# Minibinder design against a Spiribacter halobius exonuclease domain-containing protein

The binder covers a surface of the Spiribacter halobius exonuclease domain-containing protein where a loop bearing isoleucine and proline meets a helix rich in leucine and tryptophan, with charged residues around the rim. All structures and outcomes here are computational predictions, with no experimental measurement behind them.

Target sequence: MTEHPAPLPCFIDVEASGIAPDSYPVEVAWSKPDGSVTDCLIAPVDYWTHWDANAEAIHGIPRELAVREGESVERVTLRLNAALGQVGVAYSDASALDGWWLDVLFEAAGLLPEFRVAPAIEVFPDTTLAALEGYKEAAYQRIGGQRHRAETDVRALLEAYRLASQGAGQR

Starting 72-residue minibinder: MSRRRKQRNRMLKFLGEGPDALERGIITEEEMAFLTRVKAILEDDDDDDDDEEEEDELFSQVIDILYKIYAN

The two are predicted to dock like this:
């Protein structure tokens, strides 16, 4: 009987139209306990009109792409609840920002979230926030991909978690 | 009114990212002090309906700092 690895924390990351009271999510990615990652573009509802070029410069997602290729807010929220509702918590390295954009998303869909968003540092063993940044930098070097896209950022958190867990075990 | 309270709470949540960002080395102590000052002003809300434009303007003054946090 081979070893069965412990379930991984569920990580989540959100890219948004910008940072503003009327901003909204345009991409979300999450991981499940088995380490699988899902990424969705989100088609804006018609009253979501905010757009900040500074945010687009960071994540590289034109609004037109989210409109054309995004999933509806209803479908994305159902997928999030199905994936994260049993675990009940998803971890983010910007949990207040991501939590707020998820509130906007669920409000637009008319659904209640079945999970909470918590700071990623809470699941890292014996790790300061400064050390977490180091693990994240190392993770990005290993995985590649475009930083500031939600899928890449979730994969970076998973890898950072693995690196930090190896370091804690070698004390 | 209820919608405006939700918007104000969201602004306050954005401003709450400052301490973690300072520890991570993403923002300076001067930037953190500015976030703290803006947060305190918004928390001292008197529920006056005429304050919305002032609150939005105040929040806009920290947008560049918040984008440093968002980009990292």
């Amino acid at each position: 009987m081979t070893e069965h690895p412990a379930p991984l924390p569920c990580f989540i990351d959100v890219e948004a139209s910008g940072i503003a009271p009327d901003s909204y999510p345009v991409e979300v990615a999450w991981s499940k306990p088995d380490g699988s990652v899902t990424d969705c573009l989100i088609a804006p509802v018609d009253y979501w009109t905010h757009w900040d070029a500074n945010a687009e410069a960071i994540h590289g997602i034109p609004r037109e792409l989210a409109v054309r290729e995004g999933e509806s807010v209803e479908r994305v929220t159902l997928r999030l609840n199905a994936a994260l509702g049993q675990v009940g918590v998803a971890y983010s390295d910007a949990s207040a920002l991501d939590g707020w954009w998820l509130d906007v998303l669920f409000e637009a869909a008319g659904l209640l979230p079945e999970f909470r968003v918590a700071p990623a540092i809470e699941v890292f063993p014996d790790t300061t926030l400064a050390a977490l940044e180091g693990y994240k930098e190392a993770a990005y070097q290993r995985i590649g991909g475009q930083r500031h896209r939600a899928e890449t950022d979730v994969r970076a958190l998973l890898e950072a978690y693995r690196l930090a867990s190896q370091g804690a075990g070698q004390r | 009114m209820s919608r405006r309270r939700k918007q104000r709470n969201r602004m306050l949540k954005f401003l709450g990212e400052g301490p973690d960002a300072l520890e991570r080395g993403i923002i300076t102590e001067e930037e953190m002090a500015f976030l703290t000052r803006v947060k305190a002003i918004l928390e001292d809300d008197d529920d006056d309906d005429d304050d919305e434009e002032e609150e939005d303007e105040l929040f806009s003054q920290v947008i560049d700092i918040l984008y440093k946090i968002y980009a990292n």

From binder helix 1, Phe14 rests on target Ile19, Leu97, Trp100 and Trp101, while charged side chains reach the rim. From helix 3, Ile63, Leu66, Tyr67 and Tyr70 gather around target Ile19. Each round makes replacements in the incumbent, the best design so far.

## 1. Positions 13, 17 and 23

K13R + E17D + E23H is favored by the calculation over the start and becomes the incumbent. Binder Arg13 keeps the salt bridge to target Asp103 and adds packing on Trp100, as suits a flat guanidinium group. Binder Asp17 extends its backbone hydrogen bonding to target Ser95, while His23 stays against target Leu129. The salt bridges to target Glu107 disappear, and no single replacement can be credited.

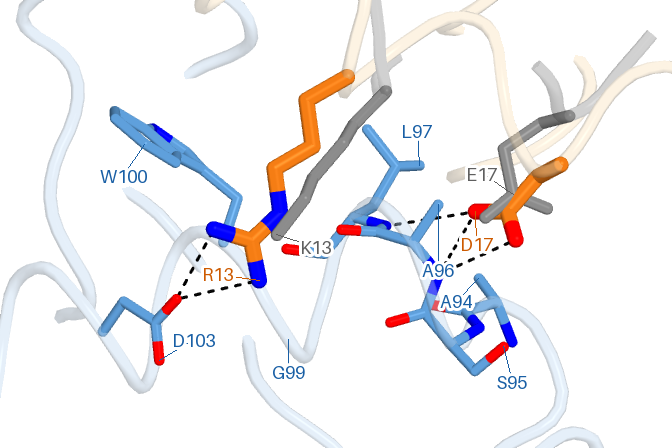
E17D and K13R, with old side chains gray and new ones orange, beside target residues in blue, including Ser95, Ala96, Trp100 and Asp103. Throughout, dashed lines are the polar contacts of just the one model drawn; the text follows the consensus of the predictions, so the two can differ.

## 2. Positions 16, 67 and 70

G16S + Y67D + Y70D is strongly disfavored by the calculation, which finds no reliable bound arrangement. In the incumbent, both tyrosines cover target Ile19, Ala55 and Ile58. Short, charged aspartates probably suit this nonpolar patch poorly.

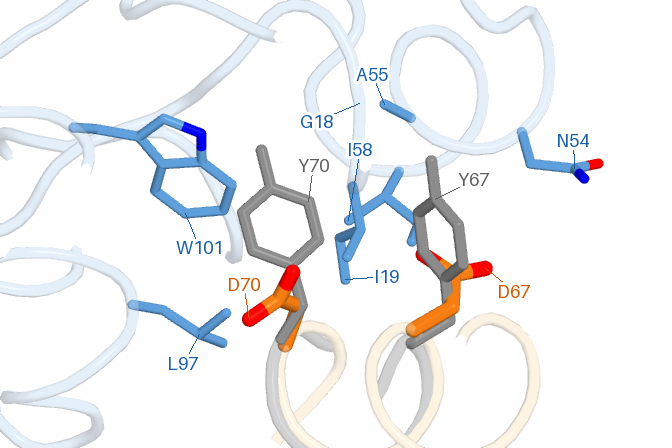
Y70D and Y67D laid onto the incumbent's pose, near target Ile19, Ala55, Ile58 and Trp101.

## 3. Positions 17, 24 and 67

D17S + R24Y + Y67K is far inferior to the incumbent by the score, and its placement is uncertain. It removes the carboxylate that binds the target backbone from Ser95 to Leu97, the arginine paired with target Asp93 and Glu133, and a ring covering target Ile19. Any of these losses could matter.

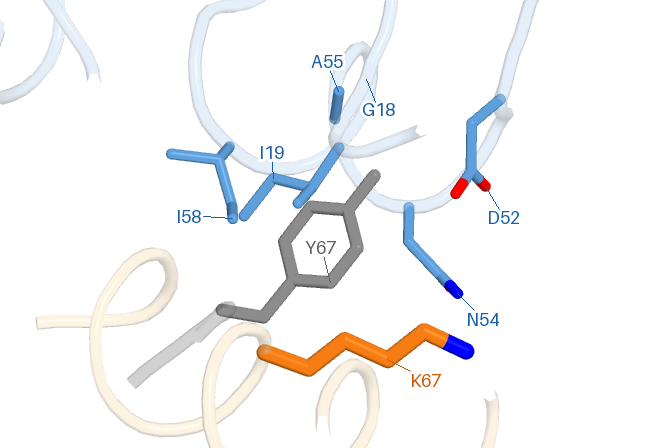
Y67K laid onto the incumbent's pose, near target Ile19, Asp52 and Ile58.

## 4. Positions 14, 24 and 70

With F14L + R24H + Y70H, the modelled interaction gets much weaker. No dependable pose emerges. Binder Phe14 and Tyr70 both contact target Ile19 in the incumbent, so smaller side chains may leave the center underfilled. A mostly neutral histidine is also unlikely to maintain the salt bridges of binder Arg24.

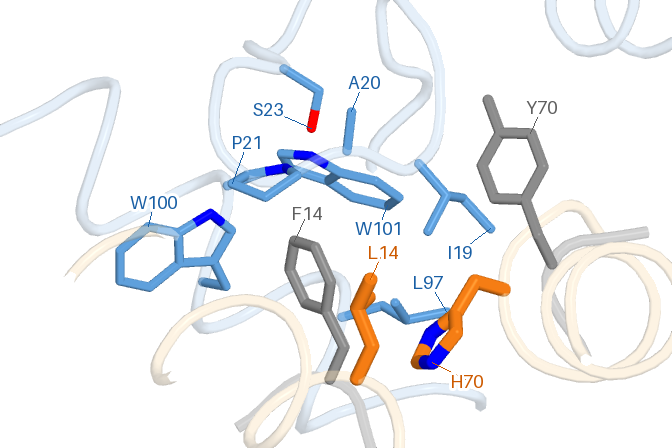
Y70H and F14L overlaid on the incumbent's pose, near target Ile19, Leu97, Trp100 and Trp101.

## 5. Positions 20, 24 and 66

D20V + R24N + L66V is expected to be a much weaker binder than the incumbent, and cannot be placed with confidence. Asparagine lacks the charge that pairs with target Asp93 and Glu133. The valines may also disturb the contacts of binder Asp20 with target Leu129 and binder Leu66 with target Ile19.

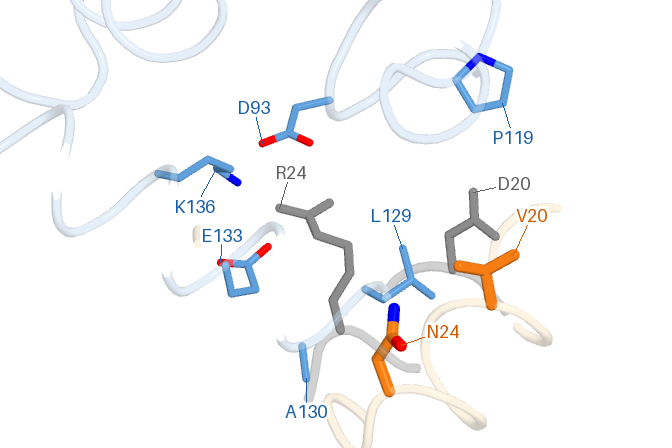
R24N and D20V with target Asp93, Leu129, Glu133 and Lys136.

## 6. Positions 20, 67 and 72

The calculation strongly disfavors D20W + Y67L + N72Y and leaves its binding geometry unresolved. Leucine cannot reproduce the hydrogen bonds from binder Tyr67 to target Asp52 and the Ile19 backbone. The new aromatic groups might also crowd the rim near target Leu129 and Lys136.

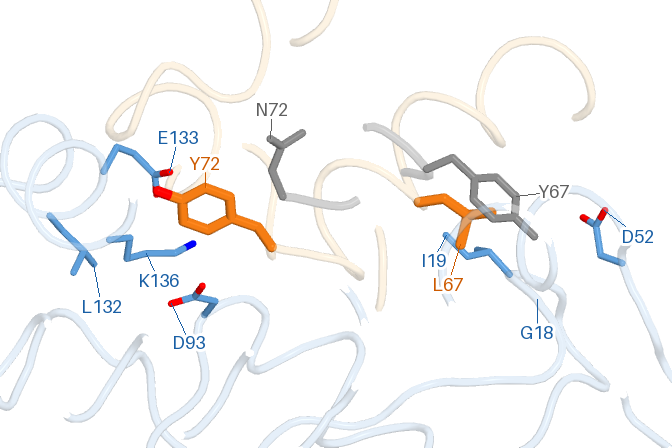
Y67L and N72Y laid onto the incumbent's pose, near target Ile19, Asp52, Glu133 and Lys136.

## 7. Positions 10, 63 and 70

R10F + I63M + Y70V is inferior to the incumbent by the score. Binder Phe10 trades a hydrogen bond to the target Pro21 backbone for wider nonpolar contact, and Met63 settles against target Ile19. Binder Val70 touches target Ile19 and Leu97 but lacks tyrosine's hydrogen bonds and its reach to Trp101, while binder Phe14 slips off Ile19. Poorer filling of the center may outweigh the added contacts.

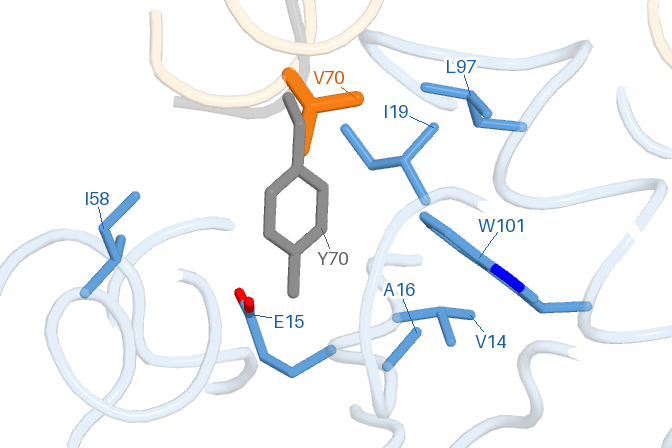
Y70V with target Glu15, Ile19, Leu97 and Trp101.

## 8. Positions 9 and 42

N9V + L42A makes the modelled interaction much weaker, with no trustworthy pose. Neither original residue steadily touches the target, so the contacts do not explain the result. An effect on the binder's own fold is possible.

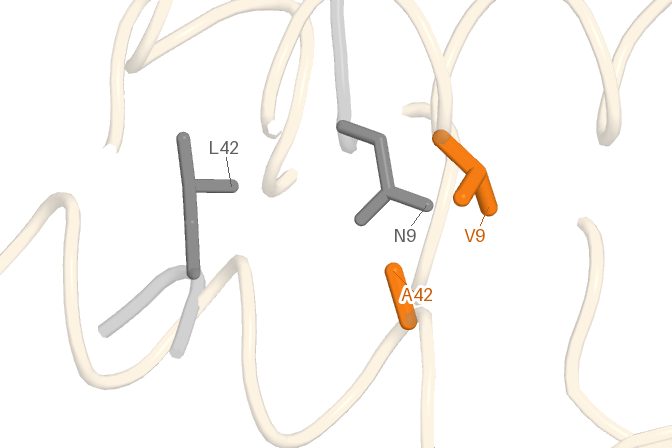
N9V and L42A, with no target residue close enough to be drawn.

## 9. Positions 7 and 10

Q7S + R10Q is strongly disfavored by the calculation, and its position on the target is unclear. In the incumbent, both original residues lie against target Pro21, and Arg10 also meets target Trp100. The hold on the proline loop may suffer, but this round cannot separate the two replacements.

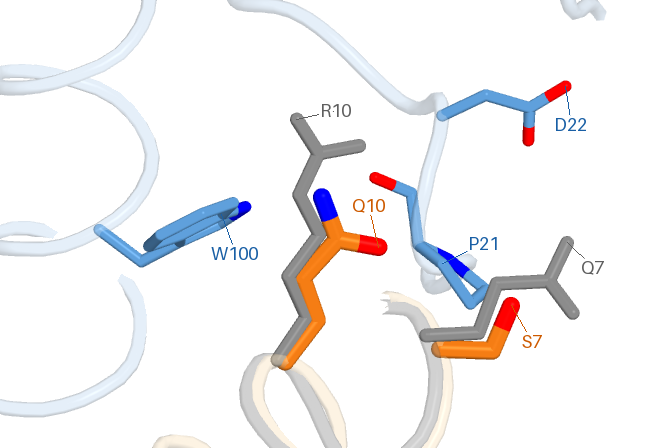
R10Q and Q7S overlaid on the incumbent's pose, near target Pro21, Asp22 and Trp100.

## 10. Positions 13, 24 and 67

By the score, R13I + R24Y + Y67W is far inferior to the incumbent. It yields no convincing complex. The charges that pair with target Asp103, Asp93 and Glu133 are gone, and tryptophan may fit poorly where tyrosine bonds to target Asp52.

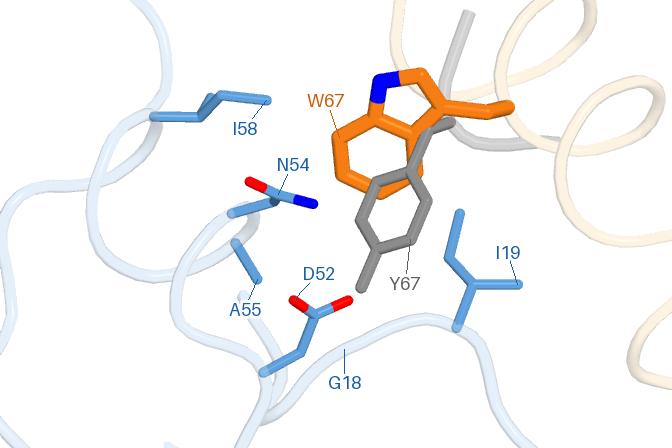
Y67W with target Ile19, Asp52, Asn54 and Ile58.

## 11. Positions 10, 17 and 20

R10S + D17R + D20T is expected to be a far weaker binder, with no well-defined pose. The incumbent's Asp17 sits at the start of a target helix, Ser95 to Leu97, where exposed backbone amides suit a negative charge. Arginine is probably a mismatch there, and serine may be too short to reach target Trp100.

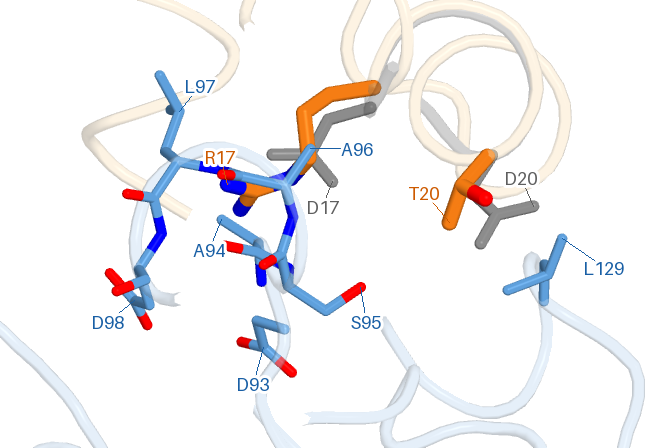
D17R and D20T laid onto the incumbent's pose, near target Ser95, Ala96, Leu97 and Leu129.

## 12. Positions 13, 63 and 66

The modelled interaction gets much weaker with R13L + I63M + L66N, and the binder's placement becomes unreliable. Leucine cannot form a salt bridge with target Asp103, and asparagine puts a polar amide where binder Leu66 meets target Ile19. Either could contribute.

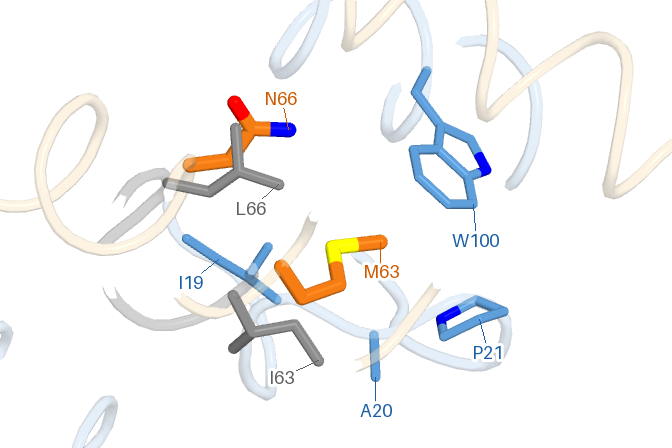
I63M and L66N with target Ile19, Ala20, Pro21 and Trp100.

## 13. Positions 10, 24 and 70

R10Q + R24K + Y70M is far superior by the score and becomes the incumbent. Binder Met70 gives up tyrosine's hydrogen bonds but nestles against target Ile19, Leu97 and Trp101, the last of which valine misses in round 7. This suggests that nonpolar reach matters more here than a hydroxyl.

Binder Lys24 keeps the salt bridge to target Asp93, Gln10 bonds to the target Ala20 backbone, and binder Arg3 now pairs with target Asp22. The credit cannot be divided, but R10Q is evidently tolerated here, which points to Q7S or the sequence context in round 9.

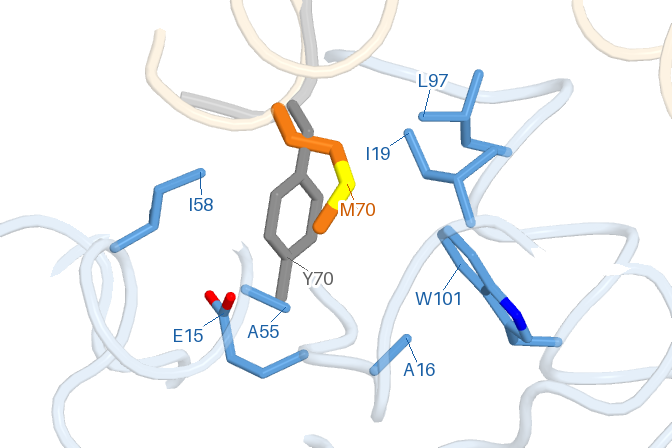
Y70M with target Glu15, Ile19, Leu97 and Trp101.

## 14. Positions 6, 63 and 67

Against the new incumbent, K6Y + I63V + Y67L is strongly disfavored by the calculation and has no credible pose. As in round 6, leucine forfeits the hydrogen bonds of binder Tyr67. The other replacements may disrupt packing on target Pro21, Trp100 and Ile19.

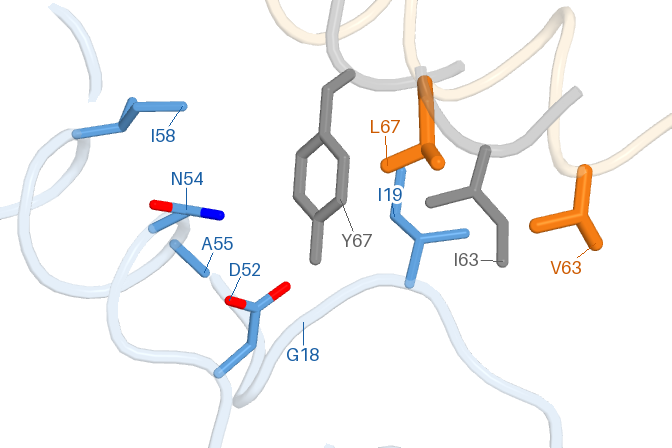
Y67L and I63V with target Ile19, Asp52, Ala55 and Ile58.

## 15. Positions 6, 9 and 13

K6M + N9L + R13Y is about level by the score, so the incumbent stays. Binder Met6 keeps lysine's contacts with target Pro21 and Trp100, and binder Leu9 only grazes that tryptophan. Binder Tyr13 loses the bonds to target Asp103 and Gly99 but lies against Ala96 and Trp100, so the salt bridge appears dispensable in this combination.

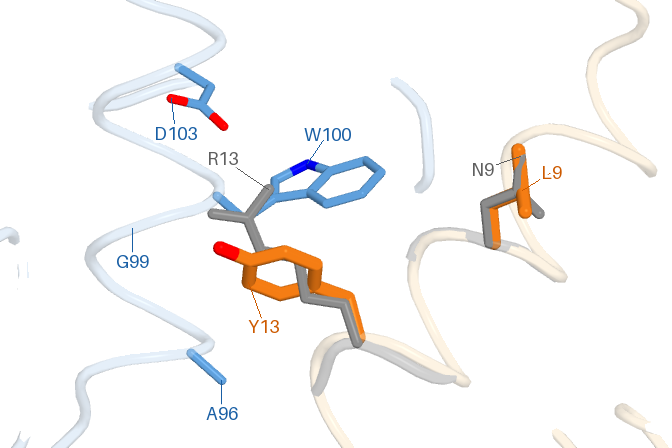
R13Y and N9L with target Ala96, Gly99, Trp100 and Asp103.

## 16. Positions 16 and 17

G16S + D17E is expected to be a stronger binder and is carried forward. Binder Ser16 brushes target Ala96. Position 17 returns to glutamate, keeping its packing while its backbone hydrogen bonds shift from target Ala96 and Leu97 to Ser95 and Ala96. These small changes do not clearly explain the gain, though replacing glycine may steady the binder helix.

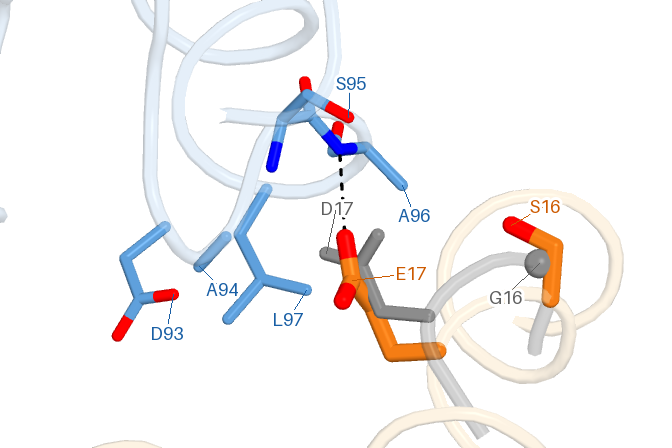
D17E and G16S with target Ala94, Ser95, Ala96 and Leu97.

## 17. Positions 3, 39 and 72

R3K + K39R + N72A leaves the modelled interaction essentially unchanged and is not kept. Binder position 3 loses its salt bridge to target Asp22, and position 72 its backbone bond to target Lys136, while Arg39 makes no steady contact. A new salt bridge from binder Lys24 to target Glu133 may compensate.

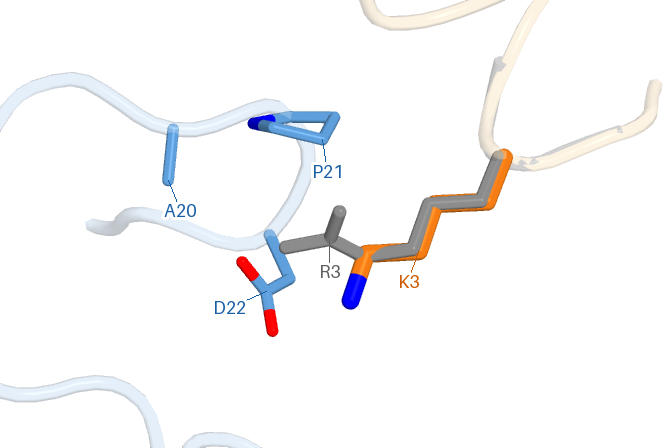
R3K with target Ala20, Pro21 and Asp22.

## The final design and the target's preferences

The best design comes from round 16 and is far superior to the start by the score. It carries R10Q + K13R + G16S + E23H + R24K + Y70M, and its interface is predicted with confidence.

Final sequence: MSRRRKQRNQMLRFLSEGPDALHKGIITEEEMAFLTRVKAILEDDDDDDDDEEEEDELFSQVIDILYKIMAN

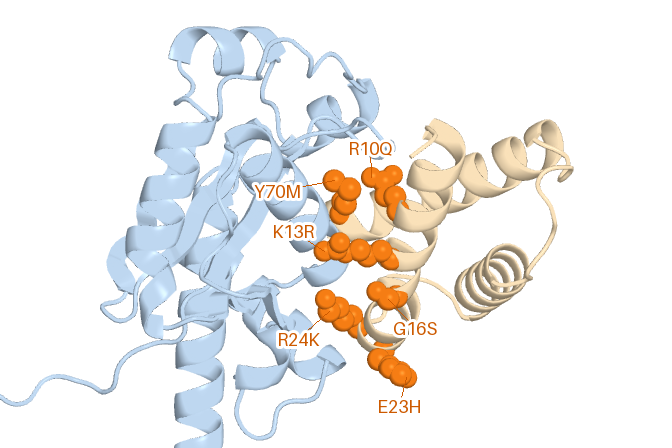
The whole final complex, with the target pale blue, the binder pale orange and side chains that differ from the start as orange spheres.

The predictions favor a well-filled nonpolar center around target Ile19, Leu97, Trp100 and Trp101, supplied by binder Phe14, Ile63, Leu66, Tyr67 and Met70. Tyr67 adds hydrogen bonds to its packing, and every variant lacking it fares far worse, although always with other replacements present.

Around that center, they favor an acidic residue at binder position 17 for the start of the target helix, and lysine or arginine at 24 for target Asp93. Binder Gln7 and Gln10 suit the proline loop, and Asp20 lies against target Leu129. Position 13 accepts arginine or tyrosine against target Trp100.

The disfavored combinations suggest avoiding short or charged side chains in the center, loss of the charges at binder positions 17 and 24, and the assumption that residues outside the interface are free to change.